The target was a thioesterase superfamily protein from Gammaproteobacteria.

Target sequence: MSNATVLFEYPLEIRWGDMDALGHVNNVIYFRYFEQTRAAWLASIGEEGTINSADQGPLIITADATYLKPVVYPAQLLIRMLGEAPGRSSFVVRYEIFKRDDPETIYTTGSTKIVWADQKAGKSIPVPDHIRALLPKA

Starting nanobody (VHH), numbered sequentially along the chain: EVQLVESGGGLVQPGGSLTLSCAASGSLSGLITLAWYRQAPGKKRELVAGIIFFNWLDYADSVKGRFTISRDNAKNSVYLQMNSLRAEDTAVYYCAVRGKRLGSFVHWGQGTLVTVSS

Computed backbone of the complex, before any changes:
Amino acid sequence: MSNATVLFEYPLEIRWGDMDALGHVNNVIYFRYFEQTRAAWLASIGEEGTINSADQGPLIITADATYLKPVVYPAQLLIRMLGEAPGRSSFVVRYEIFKRDDPETIYTTGSTKIVWADQKAGKSIPVPDHIRALLPKA
Amino acid sequence: EVQLVESGGGLVQPGGSLTLSCAASGSLSGLITLAWYRQAPGKKRELVAGIIFFNWLDYADSVKGRFTISRDNAKNSVYLQMNSLRAEDTAVYYCAVRGKRLGSFVHWGQGTLVTVSS
């Protein structure tokens, strides 16, 4: 928690279609923002193959979000993604969403728990060393 | 605790240039978001230029091509080179930084006034 540290920051311009009939970004759409941020992070560290592979890679086992202030189109977001100290095969990623021009206001927070898995073997495997090296020490 | 001191503001003619500096009391190497914001009278504070995630440069459309943000970790400083200045660039300019830990606050400088006028 207090020793979670940034793994990635991702600028994202929302689309008008992300809003629902209530006039703000639909709560489900925020998980797409988390997913895109996570994919962009993996790409930035040379793990594009992992994102697109069925053999070994990260699986999301839980996800949550807390919606503190609504986001309304148009908006330019900055999404901070932070990693907690890992276990053997898992780690938690935290998200903080700000607007580009409003850096002091948190609009949304969230988290995902990731387990590294071998899909063919049907089991968890250790977080790869190069991923572990980017995460805080336990 | 990082403290930031901006300098380099002043009065300049349209078309002129200024370099703003922001000196940090601590190391910049652990900070991942470094930015300049500005606030004109009667307007909301807006991003001018930022260095996001170490190397990603972000510029407001209104300054793109005229302003350049940079940093010098050895001098613990962030710079904003402002060229081809216009009257609408008149504002108080603020240096801002944020650290890499969950829940980190934005740290602001005191601001430096830039006035672009004949």

All structures and binding outcomes described here were predicted by computation, and none was measured in an assay.

In round 1, when Gly99→Leu was introduced into CDR3 of the starting nanobody, predicted binding was weakened. The backbone of Gly99 had formed a hydrogen bond with target Arg80, and the leucine variant could not be placed reliably on the target. Glycine allows backbone angles that other residues resist, so leucine may have disturbed the shape of the loop. The starting design remained the current lead.

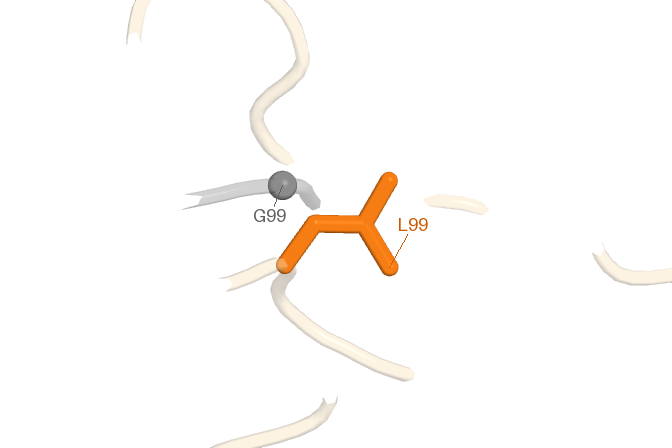
Gly99→Leu, with the old side chain in gray and the new one in orange; target residues are blue in close-ups, but none lies near enough to appear here. Throughout, dashed lines are the polar contacts of just the one model drawn; the description keeps to bonds found in a majority of the models.

Round 2 combined Ile52→Phe in CDR2 with Arg98→Met in CDR3, and the pair was predicted to weaken binding greatly. Ile52 had rested against target Glu9 and Leu78. Arg98 had lain along target Arg80 and Phe98, despite sharing a charge with the former, and had hydrogen-bonded to the backbone of target Pro103. Methionine cannot donate that bond, and phenylalanine may have been too bulky, but the variant gave no dependable complex and the two effects could not be separated. Neither edit was kept.

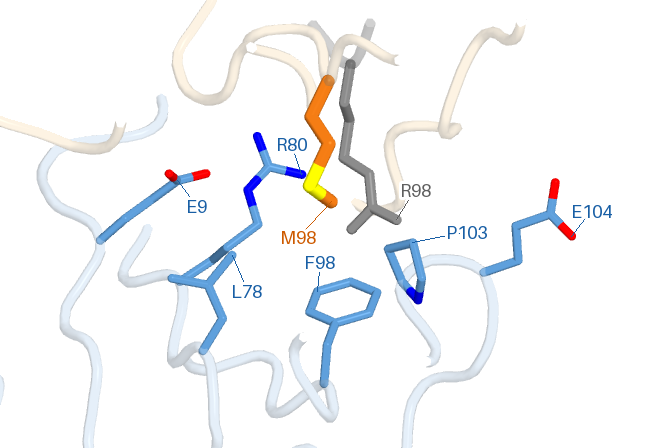
Arg98→Met, shown with target Glu9, Leu78, Arg80, Phe98, Pro103 and Glu104.

In round 3, Trp56→Phe rendered the binder neither more nor less potent at binding the target in the model. Both rings sat against target Pro11 from this CDR2 position, which suggested that the proline needed a nonpolar partner but not the whole indole. The current lead retained its tryptophan.

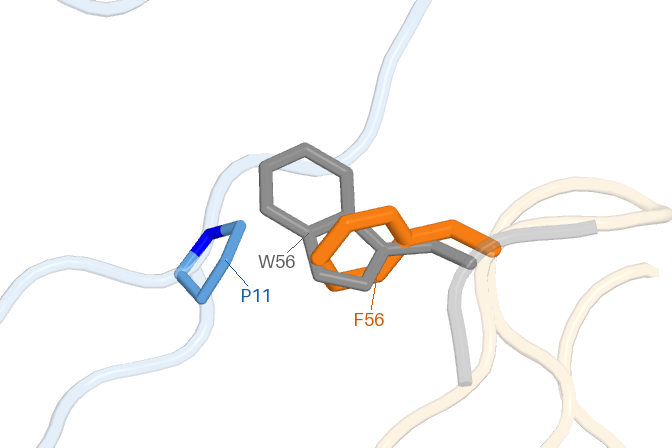
Trp56→Phe beside target Pro11.

When Leu102→His was introduced in round 4, computed binding fell, and the edit was dropped. This CDR3 leucine had paired its backbone with that of target Ala4 while lying across target Leu82, Arg94 and Glu96. The histidine variant had no trustworthy placement. A polar ring was probably a poorer match for a surface made of a leucine and the carbon stems of two charged side chains.

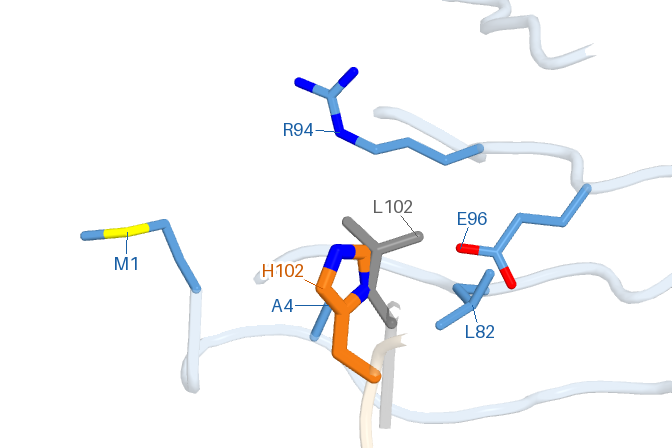
Leu102→His among target Met1, Ala4, Leu82, Arg94 and Glu96.

In round 5, Ile52→Leu together with Ser104→Arg was predicted to weaken binding, so the current lead stood. Ile52 had contacted target Glu9 and Leu78, whereas Ser104 in CDR3 had only grazed target Arg80. The model did not settle on a bound arrangement. Altered branching at position 52 or a new positive charge near target Arg80 could each have contributed.

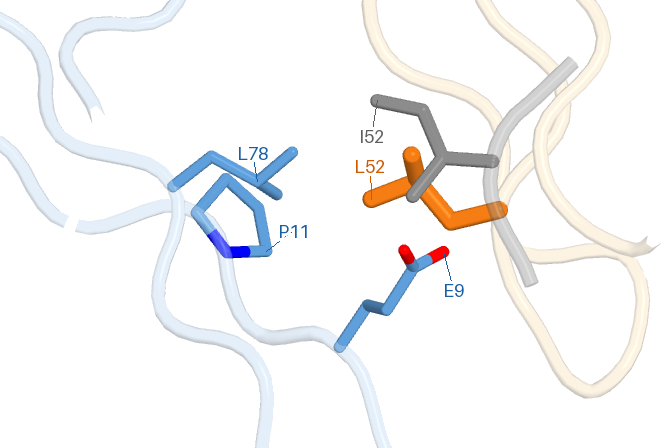
Ile52→Leu with target Glu9, Pro11 and Leu78.

In round 6, Arg98→His and Gly99→Asp rendered the binder far less potent in the prediction, and both were discarded. The original CDR3 residues had both engaged target Arg80, with Arg98 also reaching target Phe98 and Pro103. Although aspartate can pair with arginine, no credible complex emerged. The shorter reach of histidine and the loss of glycine's flexibility were both plausible causes.

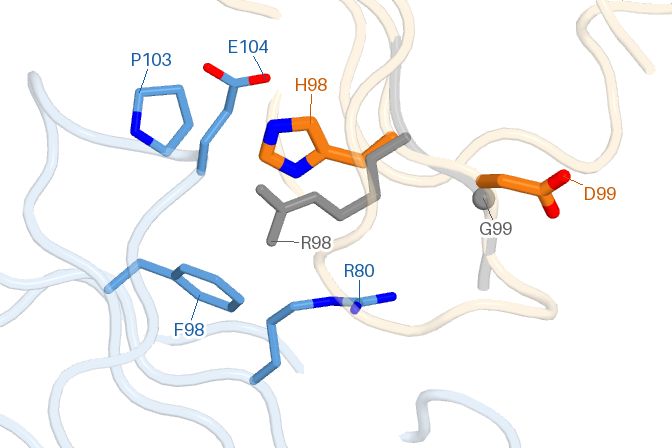
Arg98→His and Gly99→Asp, with the variant laid onto the earlier design's pose near target Arg80, Phe98, Pro103 and Glu104.

When Ser104→Gln was introduced alone in round 7, predicted binding was greatly weakened, and the serine stayed. The variant could not be positioned with any certainty, and the serine's marginal contact with target Arg80 did not explain so large a loss. A small residue here may have helped CDR3 hold its shape.

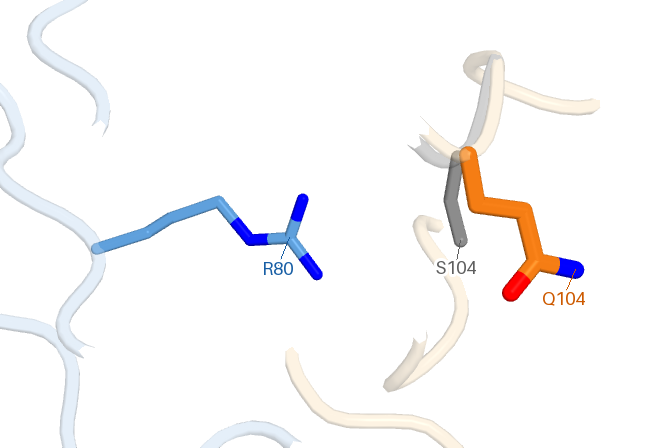
Ser104→Gln near target Arg80.

Round 8 paired Thr33→Ala in CDR1 with Phe53→Leu in CDR2, which was predicted to weaken binding severely. Thr33 had hydrogen-bonded to target Glu9, and Phe53 had covered target Leu7 and Phe8 on the same strand. The variant, which lacked both the hydroxyl and the aromatic ring, yielded no reliable bound structure and was set aside. This round alone could not show which loss mattered.

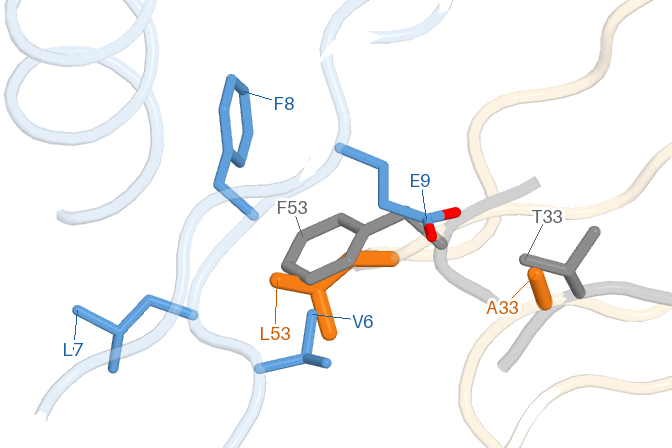
Thr33→Ala and Phe53→Leu along target Val6, Leu7, Phe8 and Glu9.

In round 9, Phe53→Leu by itself left the binder's modelled potency about the same, and the current lead did not change. Leucine still lay against target Leu7 and Phe8. Elsewhere, binder Ile52 lost touch with target Leu78, binder Tyr37 met target Asp101, and the backbone of binder Arg101 bonded to target Arg80. Since leucine was tolerated, the loss in round 8 probably came from removing the Thr33 hydroxyl, either alone or in that combination.

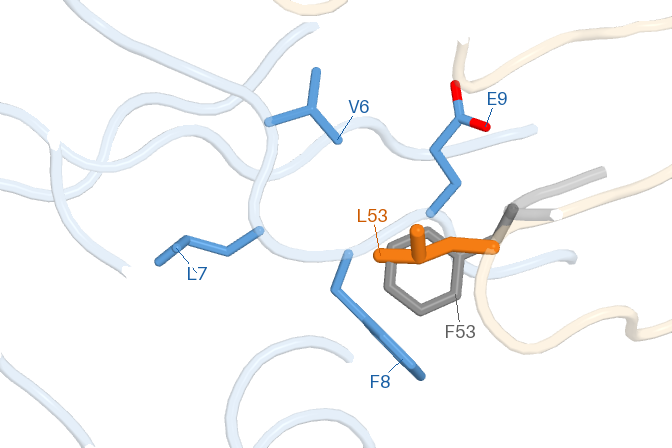
Phe53→Leu along target Val6, Leu7, Phe8 and Glu9.

When Phe54→Asn was introduced into CDR2 in round 10, predicted binding was greatly improved, and the variant became the current lead. Neither residue made a lasting contact with the target. Binder Ile52 gained a contact with target Pro11, while the binder's framework residues Leu47 and Tyr59 lost theirs with the target loop at Arg100 and Asp101. These shifts did not account for the gain. One possibility was that a small polar residue suited the CDR2 turn better than a hydrophobic ring with no steady partner.

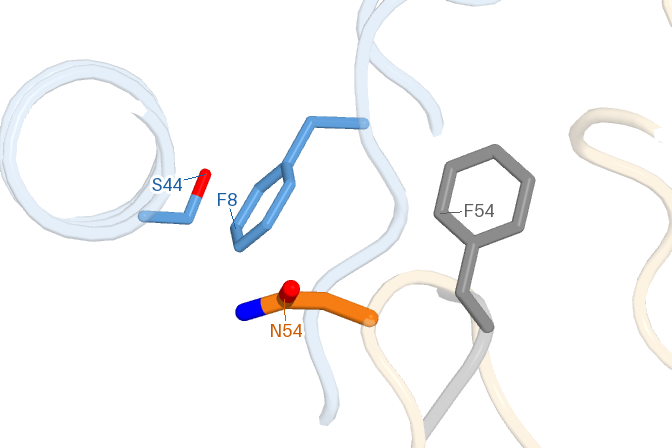
Phe54→Asn, with the earlier binder laid onto the variant's pose and target Phe8 and Ser44 drawn.

In round 11, Ile32→Ser was predicted to strengthen binding, and it was carried forward with Asn54. In the preceding lead, this CDR1 isoleucine had merely brushed target Glu9. Serine sat against target Val6 and hydrogen-bonded to both Glu9 and Arg80 of the target, so a small hydroxyl seemed well suited to the space between these opposite charges. Binder Phe53 also gained a contact with target Val6 and a backbone bond to target Glu9. Binder Leu47 recovered its bond to target Asp101, although binder Val106 parted from target Glu104.

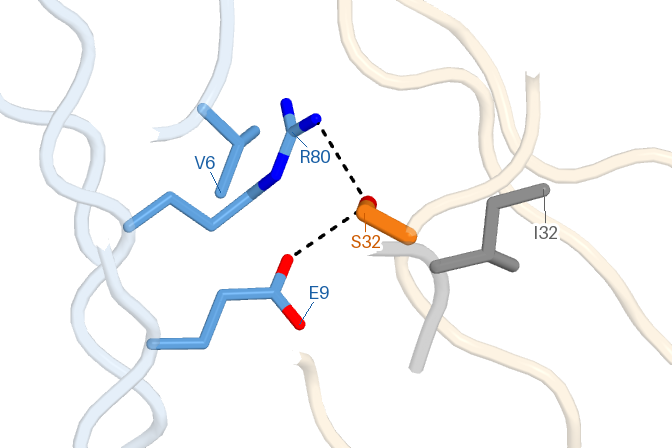
Ile32→Ser with target Val6, Glu9 and Arg80.

In round 12, Arg98→Asn rendered the binder much less potent in the model and was not kept. Asparagine hardly reached target Arg80 and lost the arginine's contacts with target Phe98 and Pro103. Further along CDR3, the backbone pairing of binder Leu102 with target Ala4 also disappeared. Contacts gained from binder Ser104 to target Arg80 and from binder Val106 to target Glu104 did not compensate. The arginine's reach and hydrogen bond apparently outweighed the cost of a neighboring positive charge.

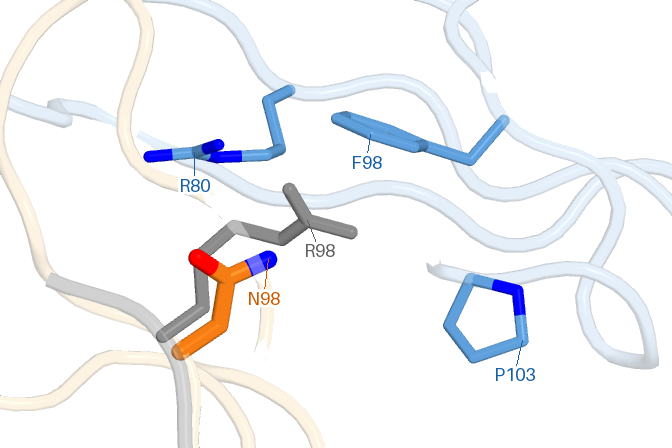
Arg98→Asn with target Arg80, Phe98 and Pro103.

When Ser32→Asp was introduced into the current lead in round 13, computed binding was weakened. Aspartate formed a salt bridge with target Arg80, but it put a negative charge beside target Glu9, where serine had made a hydrogen bond. Its contact with target Val6 was gone, as was the backbone bond from binder Phe53 to target Glu9. The site appeared to prefer a neutral group able to bond with both charged neighbors, and serine was retained.

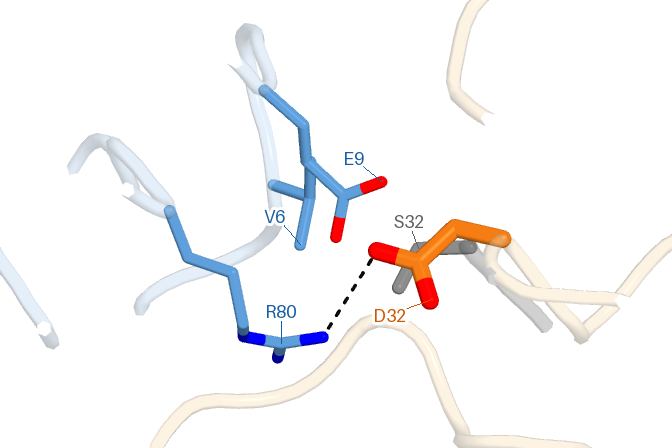
Ser32→Asp with target Val6, Glu9 and Arg80.

In round 14, Thr33→Ala with Arg101→Ser was predicted to weaken binding, and neither was adopted. Alanine lost the hydrogen bond to target Glu9. In CDR3, Arg101 had only skimmed target Ala4, Arg80 and Leu82, whereas serine bonded to that arginine through its backbone. Binder Arg45 gained a salt bridge with target Glu104 and binder Val106 touched it again, but binder Leu102 lost its pairing with target Ala4. A cost from removing the Thr33 hydroxyl would agree with round 8, although that edit was never tested alone.

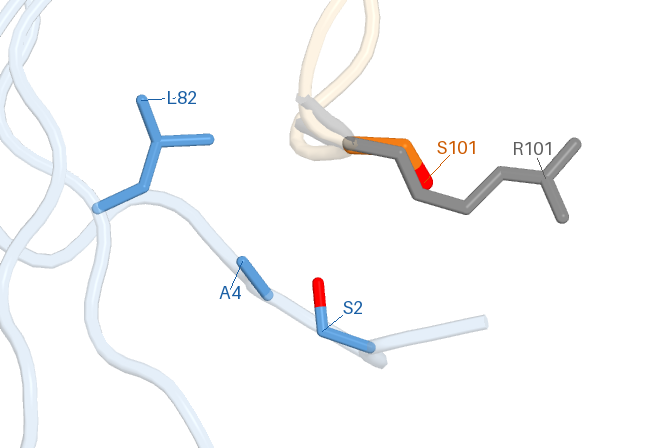
Arg101→Ser near target Ser2, Ala4 and Leu82.

In round 15, Trp56→Ile and Phe105→Lys rendered the binder more potent in the prediction, and both entered the current lead. Isoleucine kept the contact with target Pro11 and added one with target Phe8, while binder Val106 regained target Glu104. Neither residue at position 105 in CDR3 engaged the target consistently. The gain could have reflected a closer nonpolar fit at 56, an indirect effect of lysine on CDR3, or both.

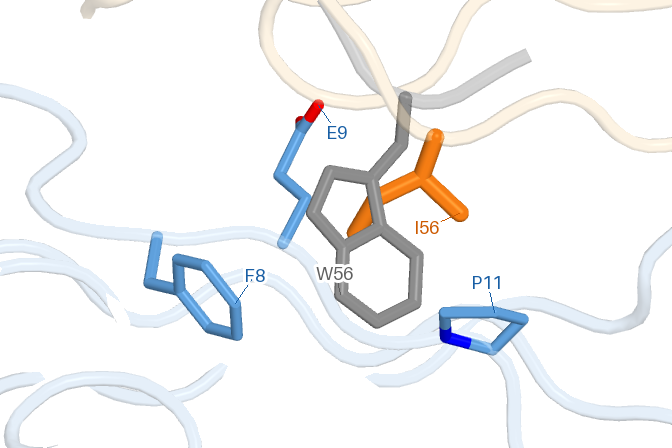
Trp56→Ile with target Phe8, Glu9 and Pro11.

When Arg98→Glu was introduced in round 16, predicted binding dropped sharply, and the current lead was unchanged. On charge alone, glutamate might have suited target Arg80, yet the model found no convincing complex. Glutamate is shorter than arginine and cannot donate a side-chain hydrogen bond to the backbone of target Pro103. As with asparagine, losing that bond and the fit against target Phe98 was a likely cost.

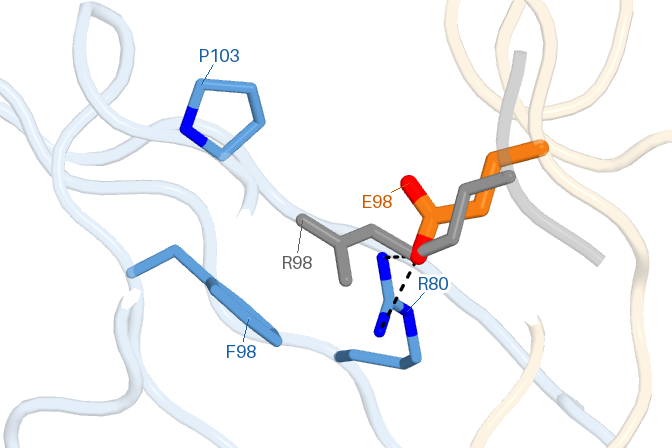
Arg98→Glu with target Arg80, Phe98 and Pro103.

In round 17, the CDR3 edits Gly99→Trp and Val106→Glu were predicted to weaken binding greatly, and neither was kept. Gly99 had bonded to target Arg80, and Val106 had leaned on target Pro103 and Glu104. The variant's position on the target was uncertain. Tryptophan may have distorted the loop, and glutamate may have been repelled by target Glu104, but their shares of the loss were unknown.

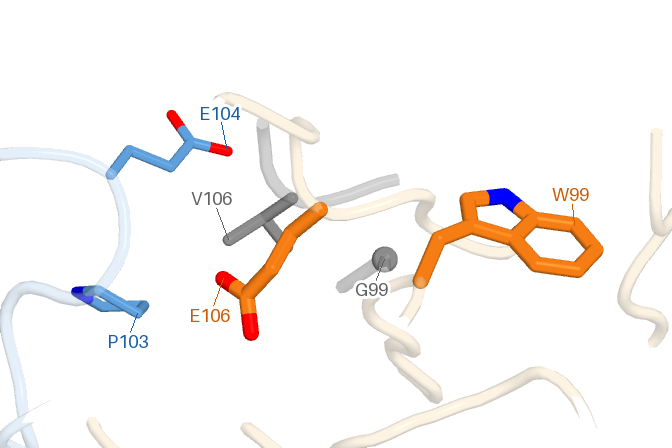
Gly99→Trp and Val106→Glu with target Pro103 and Glu104.

The best design overall carried Ile32→Ser, Phe54→Asn, Trp56→Ile and Phe105→Lys. It was predicted to bind far better than the starting nanobody, and its interface was modelled with confidence.

Final sequence: EVQLVESGGGLVQPGGSLTLSCAASGSLSGLSTLAWYRQAPGKKRELVAGIIFNNILDYADSVKGRFTISRDNAKNSVYLQMNSLRAEDTAVYYCAVRGKRLGSKVHWGQGTLVTVSS

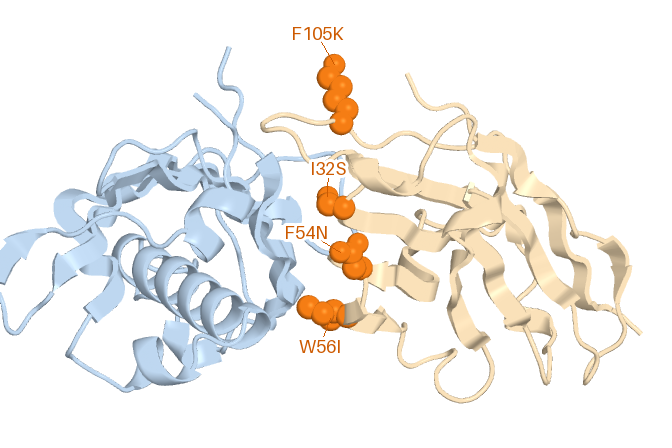
The whole final complex, with the target in pale blue, the binder in pale orange and the side chains that differ from the start as orange spheres.

Along the target strand from Val6 to Pro11, the predictions favored a binder with small hydroxyl side chains at 32 and 33 to bond with target Glu9, and nonpolar ones at 52, 53 and 56. Position 53 accepted phenylalanine or leucine, and 56 did not need a ring. The largest predicted gain came from asparagine in place of phenylalanine at 54, outside the steady contacts.

Around target Arg80, they favored a CDR3 with a long arginine at 98, glycine at 99, leucine at 102 and a small serine at 104. The target loop from Arg100 to Glu104 was held by binder Tyr37, Leu47, Asp58, Tyr59, Val106 and Trp108, none of which was varied alone. In the binder, the predictions argued against an acid at 32, loss of the hydroxyl at 33, shorter residues at 98 even when their charge looked suitable, added bulk at 99 or 104, and a polar ring at 102.